Student: The target is an IPT/TIG domain-containing protein from Myxococcota: MLSVRAARPLLLAFLCAAPSLTACGDDDPKLKVTNLSPDKGDSDGGTYVVIKGNRFIKDGPRNAKIYFGSRQGSIVRFQSDSELIVQAPGGKPDEVVDVLVIFDPGGQLTIKKAFKFVDKDDAGMSVDDLNTSGKTKK

The starting binder is a nanobody: EVQLVESGGGLVQTGGSLRLSCTASGSISSFNFMGWYRQVPGTQYELVAGINDDGSTNYEDSVKGRFTISRDNAKNTLYLQMNSLKPEDTGMYYCAGILKRTNPSSWGQGTQVTVSS

Predicted structure:
Amino acid sequence: MLSVRAARPLLLAFLCAAPSLTACGDDDPKLKVTNLSPDKGDSDGGTYVVIKGNRFIKDGPRNAKIYFGSRQGSIVRFQSDSELIVQAPGGKPDEVVDVLVIFDPGGQLTIKKAFKFVDKDDAGMSVDDLNTSGKTKK
Amino acid sequence: EVQLVESGGGLVQTGGSLRLSCTASGSISSFNFMGWYRQVPGTQYELVAGINDDGSTNYEDSVKGRFTISRDNAKNTLYLQMNSLKPEDTGMYYCAGILKRTNPSSWGQGTQVTVSS
Repeated sequence: MLSVRAARPLLLAFLCAAPSLTACGDDDPKLKVTNLSPDKGDSDGGTYVVIKGNRFIKDGPRNAKIYFGSRQGSIVRFQSDSELIVQAPGGKPDEVVDVLVIFDPGGQLTIKKAFKFVDKDDAGMSVDDLNTSGKTKK
Repeated sequence: EVQLVESGGGLVQTGGSLRLSCTASGSISSFNFMGWYRQVPGTQYELVAGINDDGSTNYEDSVKGRFTISRDNAKNTLYLQMNSLKPEDTGMYYCAGILKRTNPSSWGQGTQVTVSS
């Protein structure tokens, strides 16, 4: 029996559960992201966010990068095979952005329109800016 | 870059024990996650045991109760105590981790564990 140590070829093929096949949410044990919580954070940045998914660590540790829109966040901890703790960057108040996770190995995975930056001044107000006509400045 | 070096592998009979060590060239507190992975040639890596910076652990089902992961931050060393070894535990064992800052993954070179019947 010969070892094939030069090969991690199986990692080569773990691209994002590509949306072209609607493969997101497959029951197969594949690398995926499904949602995140919380889905909003201070526009000054620093919000801790749990990214939920599958296969984050079981097939090998992965280098990871995360983007909230065009702005890079920080990977804080690979909590489990299904939870990745990250820290969101700052952003423009009221902007809703895609969240992109890039795993190496593994590829890129996107949660569309998954996170909203909010002004912390609005955190002390009622939820008017969420429920009203939006006439308040943000 | 933090380098990881494994040791403690070898040949052991079924029912025996081994303790693997993984020494880091820098502080292991700089990892948000460290783990032991094993590979039988021609197969995928599989996580055997992992430990987070908060001390929480994760074990593959087949090793629960037999293997224990731990770390000693003062010695910058991650350990895997393997008891009640079985032939199916045979494989190359790698120490690996994910750094908190910049977050590149880091892998050791591996140490062979062979369990004879």

What is the site like?

Tutor: It includes a target loop with Ile57, Lys58, Pro61 and Arg62, and a strand with Ile75, Val76, Arg77 and Phe78. Numbering is sequential along each chain, with no antibody scheme. All structures and binding effects here are computed, not measured. Each mutant is compared with the parent, the best design so far.

Student: Isoleucine 98 to methionine, in CDR3, would impair recognition of the target. True?

Tutor: Not true; predicted recognition stays about steady, and the parent is kept. Neither version is placed reliably enough to read its contacts.

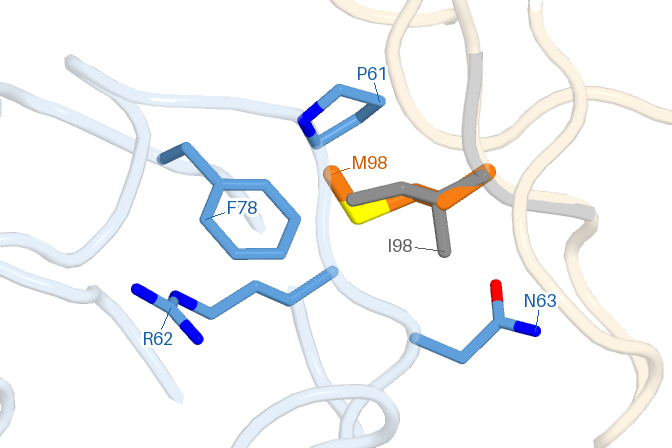
Isoleucine 98 to methionine, with the old side chain gray, the new one orange, and target Pro61, Arg62, Asn63 and Phe78 blue. Here and below, any dashes link polar atoms that lie close in one sampled model; some don't hold up in repeat predictions, and the text doesn't count them.

Student: Does phenylalanine 33 to isoleucine, in CDR1, impair binding?

Tutor: Yes, predicted binding is impaired, so Phe33 stays. Its ring may matter, but both binding modes are too uncertain to show why.

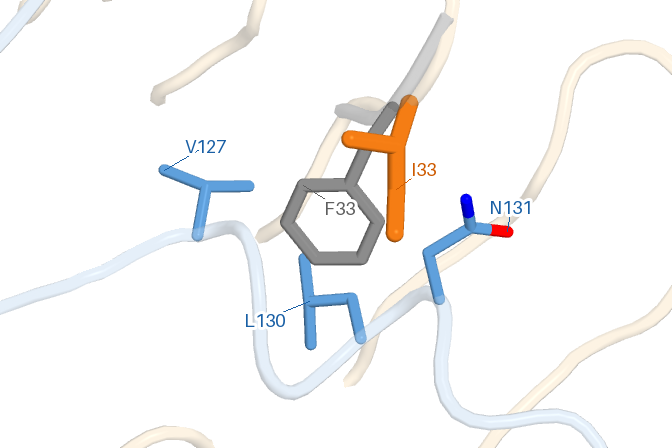
Phenylalanine 33 to isoleucine, with target Val127, Leu130 and Asn131.

Student: Do phenylalanine 33 to lysine, isoleucine 98 to tyrosine and lysine 100 to phenylalanine together help or hurt?

Tutor: They hurt, by prediction, and are dropped. A positive charge moves from CDR3 to CDR1, but no dependable contacts explain the loss.

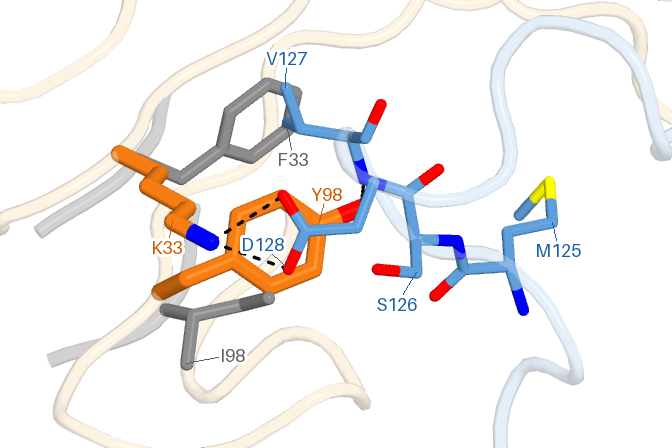
Isoleucine 98 to tyrosine and phenylalanine 33 to lysine, with target Met125 through Asp128.

Student: Tell me whether aspartate 54 to leucine in CDR2, with asparagine 103 to leucine and serine 105 to leucine in CDR3, affects binding.

Tutor: It seems to: predicted binding weakens, and the parent stays. The added hydrophobic surface leaves the nanobody's placement unresolved.

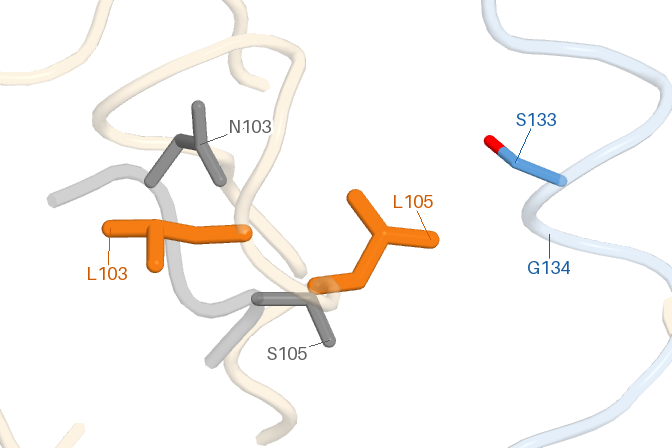
Serine 105 to leucine and asparagine 103 to leucine, with target Ser133 and Gly134.

Student: Is the binder worse than the parent after asparagine 32 to tyrosine, in CDR1?

Tutor: No, it is predicted to bind far better, and becomes the parent. A well-defined complex appears, with binder Tyr32 resting against target Ile75 and Phe78. A broad aromatic ring plausibly covers that hydrophobic patch as a small amide cannot.

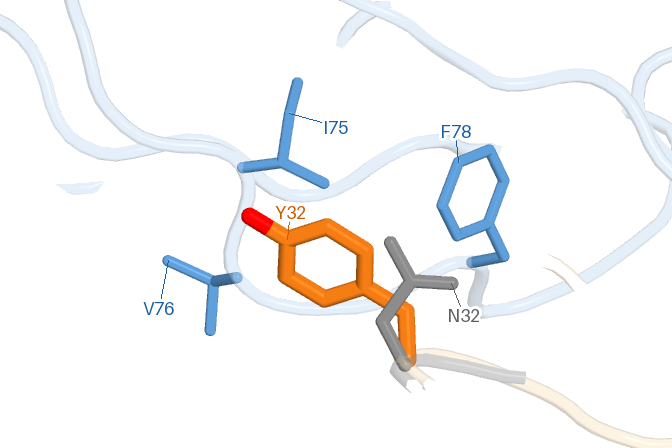
Asparagine 32 to tyrosine, with target Ile75, Val76 and Phe78.

Student: Tyrosine 32 to phenylalanine, asparagine 52 to phenylalanine and isoleucine 98 to leucine would impair recognition. True?

Tutor: True, predicted recognition is severely impaired, and the parent stays. There, besides Tyr32's contacts, CDR2's Asn52 lies against target Arg77 and hydrogen-bonds to the Phe78 backbone, while binder Ile98 meets target Pro61, Arg62 and Phe78. The mutant has no reliable placement, and no single edit can be blamed.

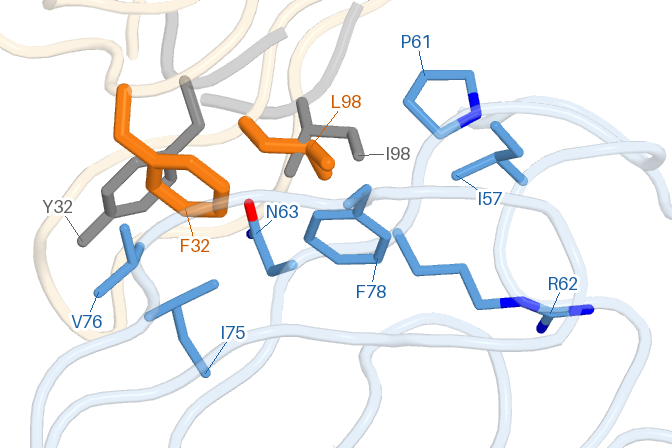
Isoleucine 98 to leucine and tyrosine 32 to phenylalanine, with target residues including Pro61, Arg62, Ile75 and Phe78.

Student: Do serine 56 to aspartate, glycine 97 to arginine and serine 105 to tryptophan impair binding?

Tutor: Yes, modelled binding is greatly impaired, so they are discarded. In the parent, Ser56 grazes target Arg77, Gly97 grazes target Pro61, and Ser105 rests on that proline. Two bulky replacements might crowd the target loop, though the mutant's complex is too uncertain to tell.

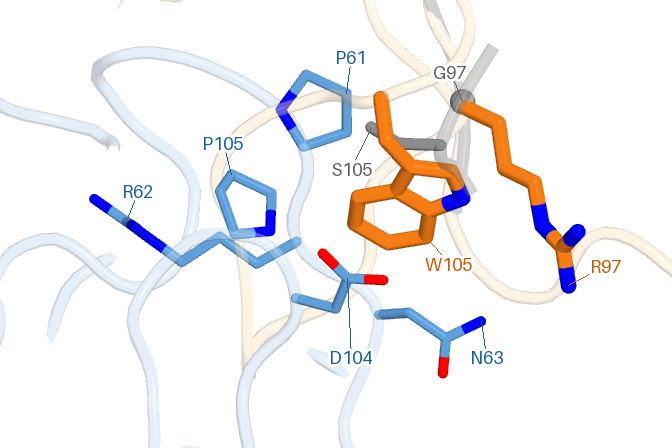
Serine 105 to tryptophan and glycine 97 to arginine, with target residues including Pro61, Arg62 and Asn63.

Student: Do aspartate 53 to glutamate, serine 56 to arginine and serine 105 to asparagine help or hurt?

Tutor: They hurt badly in the prediction, leaving no clear binding mode, so the parent stays. Its Asp53 has no consistent contact. Binder Arg56 might repel target Arg77, or Asn105 might fit poorly against target Pro61, but these effects cannot be separated.

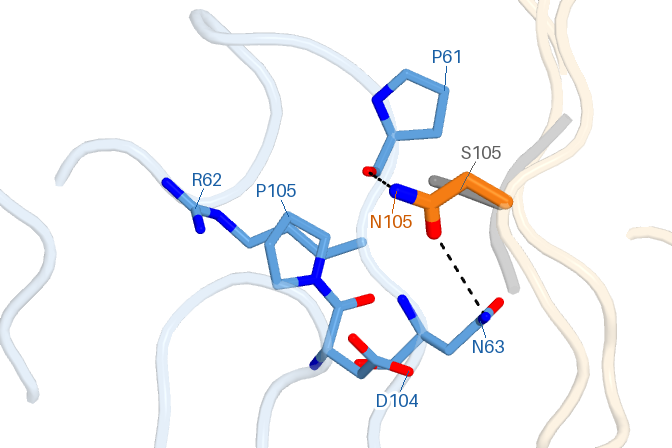
Serine 105 to asparagine, with target residues including Pro61, Arg62 and Asn63.

Student: Tell me whether leucine 99 to isoleucine, in CDR3, affects binding.

Tutor: It seems to: computed binding weakens, so Leu99 stays. Its slight contact with target Asn63 disappears, and binder Thr102 leaves target Lys65, although binder Ser105 gains a backbone hydrogen bond with Asn63. Branching nearer the backbone may shift CDR3.

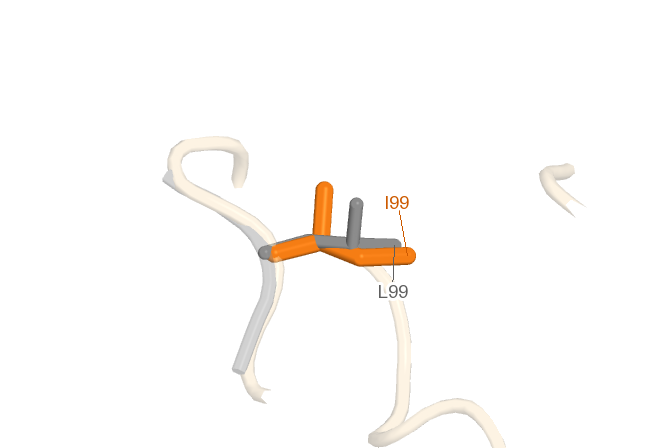
Leucine 99 to isoleucine, with no target residue close enough to draw.

Student: Is the binder worse after isoleucine 98 to asparagine, leucine 99 to tyrosine and serine 105 to proline?

Tutor: No, it is expected to bind better, and all three carry forward. Binder Asn98 keeps isoleucine's contacts and adds a hydrogen bond to the target's Arg62 backbone. Binder Pro105 reaches target Arg62 as well as Pro61, and may stiffen CDR3, while Tyr99 only brushes target Asn63. Elsewhere, binder Asp53 gains a salt bridge to target Arg77, and Thr102 loses target Lys65. The credit belongs to the set.

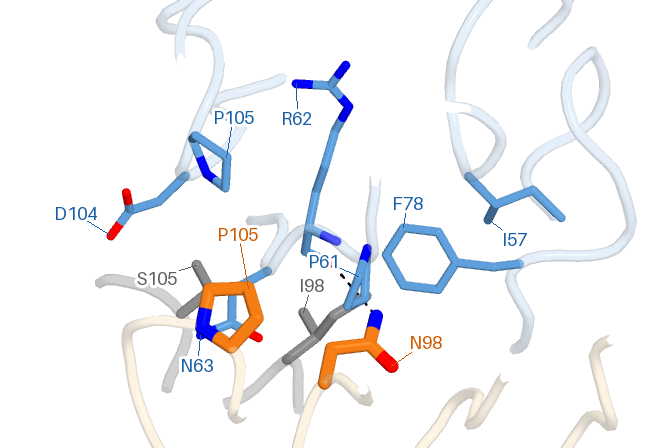
Isoleucine 98 to asparagine and serine 105 to proline, with target residues including Pro61, Arg62 and Phe78.

Student: Aspartate 54 to isoleucine would impair recognition. True?

Tutor: Not true; predicted recognition improves, making this the parent. Position 54 gives up its salt bridge to target Arg77 but still lies against it, and binder Asn98 loses contact with target Phe78. With binder Asp53 already pairing with the charge, isoleucine may better suit the arginine's hydrocarbon stem.

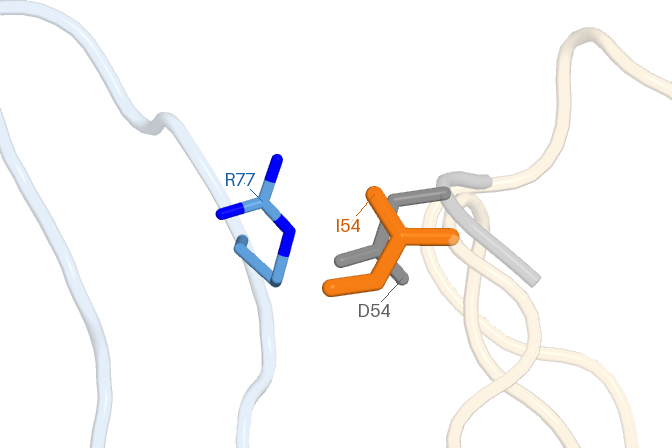
Aspartate 54 to isoleucine, with target Arg77.

Student: Does threonine 102 to leucine, in CDR3, impair binding?

Tutor: No; predicted binding is left about intact, and the parent stays. Either side chain only skims target Asn63, so leucine probably has little to bury itself against.

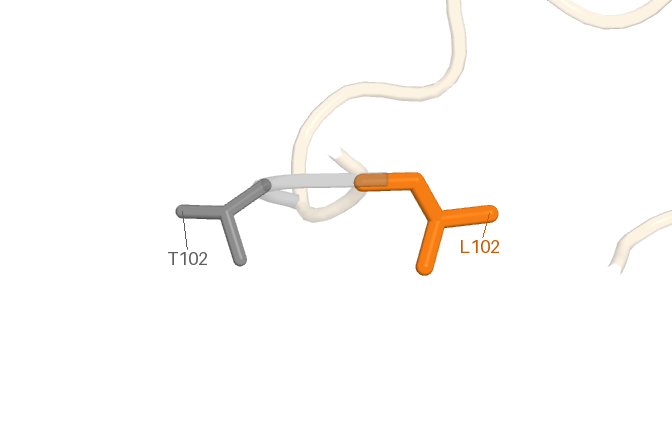
Threonine 102 to leucine, with no target residue close enough to draw.

Student: Do asparagine 52 to serine, serine 56 to asparagine and asparagine 98 to alanine help or hurt?

Tutor: They hurt predicted binding greatly and are dropped. The parent's Asn52 and Asn98 hydrogen-bond to the target backbone at Phe78 and Arg62 respectively, whereas Ser56 just brushes target Gln79. Shortening both asparagines could explain why the complex becomes ill-defined, but no edit is isolated.

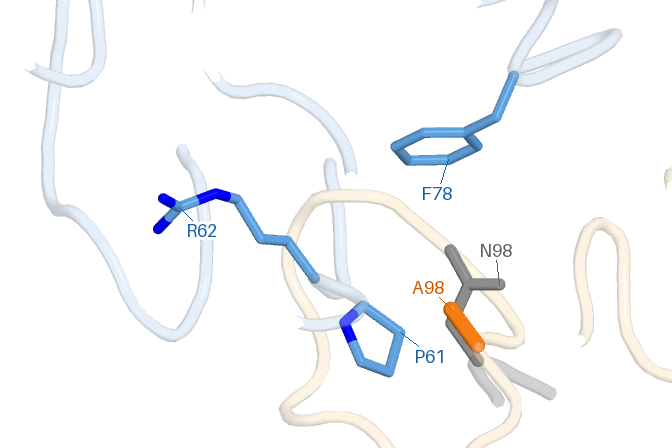
Asparagine 98 to alanine, with target Pro61, Arg62 and Phe78.

Student: Tell me whether aspartate 53 to leucine, in CDR2, affects binding.

Tutor: It seems to: predicted binding weakens sharply, so Asp53 stays. Leucine cannot replace its salt bridge to target Arg77, and the nanobody's placement becomes uncertain. With isoleucine at 54, this probably removes the arginine's remaining charge partner.

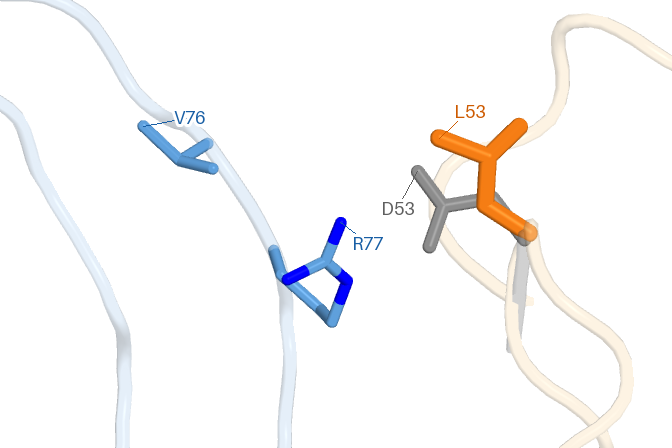
Aspartate 53 to leucine, with target Val76 and Arg77.

Student: Is the binder worse after tyrosine 32 to threonine?

Tutor: Yes, it is predicted to bind far worse, and the parent stays. Binder Tyr32 now covers target Ile75, Val76 and Phe78 and hydrogen-bonds to the Ile75 backbone. Threonine gives no dependable complex, presumably because it is too short to span that patch.

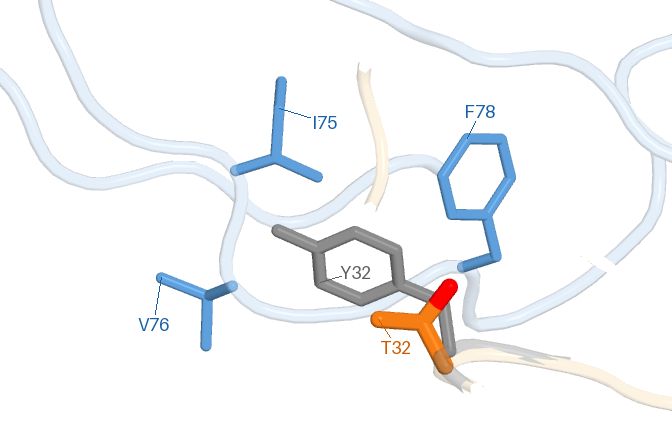
Tyrosine 32 to threonine, with target Ile75, Val76 and Phe78.

Student: Tyrosine 32 to leucine would impair recognition. True?

Tutor: True, computed recognition is severely impaired, so tyrosine stays. Its contacts along the target strand again give way to an unresolved placement, suggesting that hydrophobicity alone is not enough.

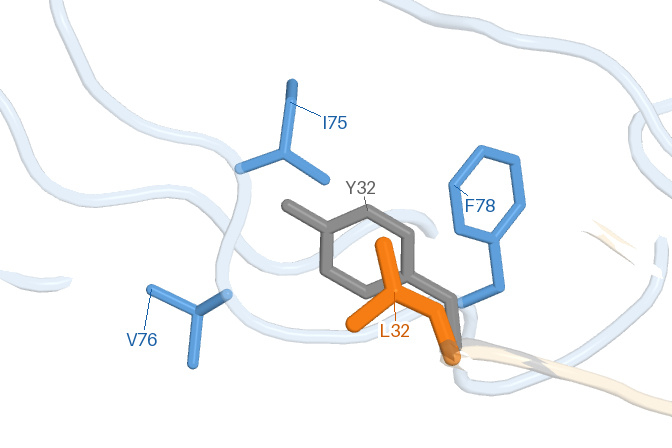
Tyrosine 32 to leucine, with target Ile75, Val76 and Phe78.

Student: Does tyrosine 32 to phenylalanine, on its own, impair binding?

Tutor: No; predicted binding is about the same, and the parent is kept. Phenylalanine loses the hydrogen bond but still covers target Ile75, Val76 and Phe78, so the ring appears to matter more than the hydroxyl. For the earlier triple mutant containing this edit, suspicion shifts toward binder Phe52 or Leu98, although that parent differs.

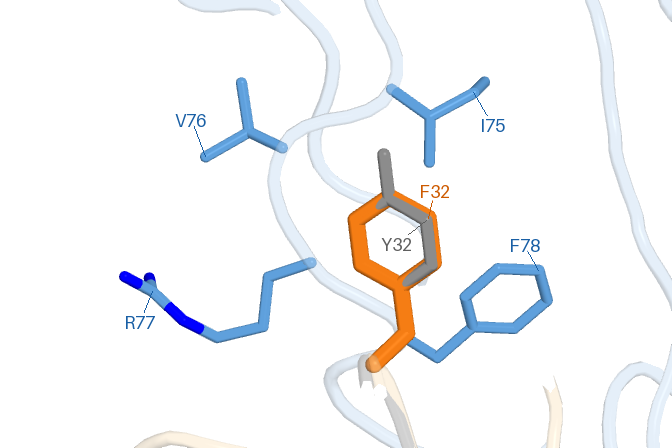
Tyrosine 32 to phenylalanine, with target Ile75 through Phe78.

Student: Which design is best overall?

Tutor: The one combining asparagine 32 to tyrosine, aspartate 54 to isoleucine, isoleucine 98 to asparagine, leucine 99 to tyrosine and serine 105 to proline. It is predicted to bind far better than the start, with a confidently modelled interface.

Its sequence is: EVQLVESGGGLVQTGGSLRLSCTASGSISSFYFMGWYRQVPGTQYELVAGINDIGSTNYEDSVKGRFTISRDNAKNTLYLQMNSLKPEDTGMYYCAGNYKRTNPPSWGQGTQVTVSS

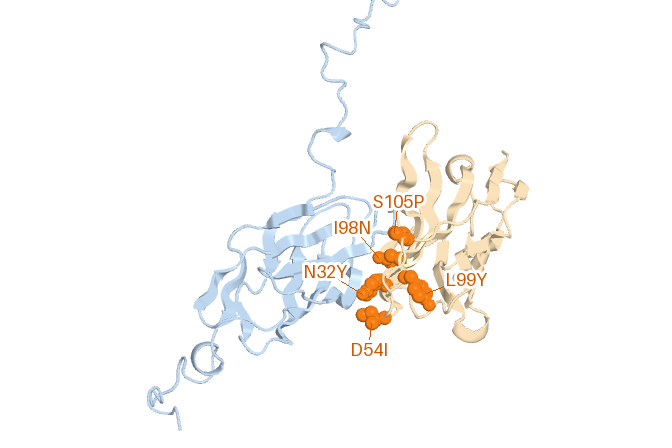
The final complex, with the target pale blue, the binder pale orange and side chains that differ from the start as orange spheres.

Student: So what does this target want from a binder?

Tutor: Along the target strand, the predictions favor an aromatic ring at binder position 32 over target Ile75, Val76 and Phe78. For target Arg77, they favor aspartate at 53 to pair with the charge and hydrophobic isoleucine at 54 alongside. They also favor asparagines at 52 and 98 to hydrogen-bond to the target backbone, and compact proline at 105 against target Pro61 and Arg62, though that evidence comes from combined edits.

The modelled interface extends into the framework, which these edits leave untested. Binder Tyr37, Leu47 and Trp107 hold the target loop from Ile57 to Pro61, joined by CDR1's Phe33, and binder Glu46 pairs with target Arg55.

The predictions argue against small or aliphatic residues at binder position 32, losing the ring at 33 or the charge at 53, and isoleucine at 99. More tentatively, they disfavor shortening 52 and 98 or adding large side chains at 97 and 105.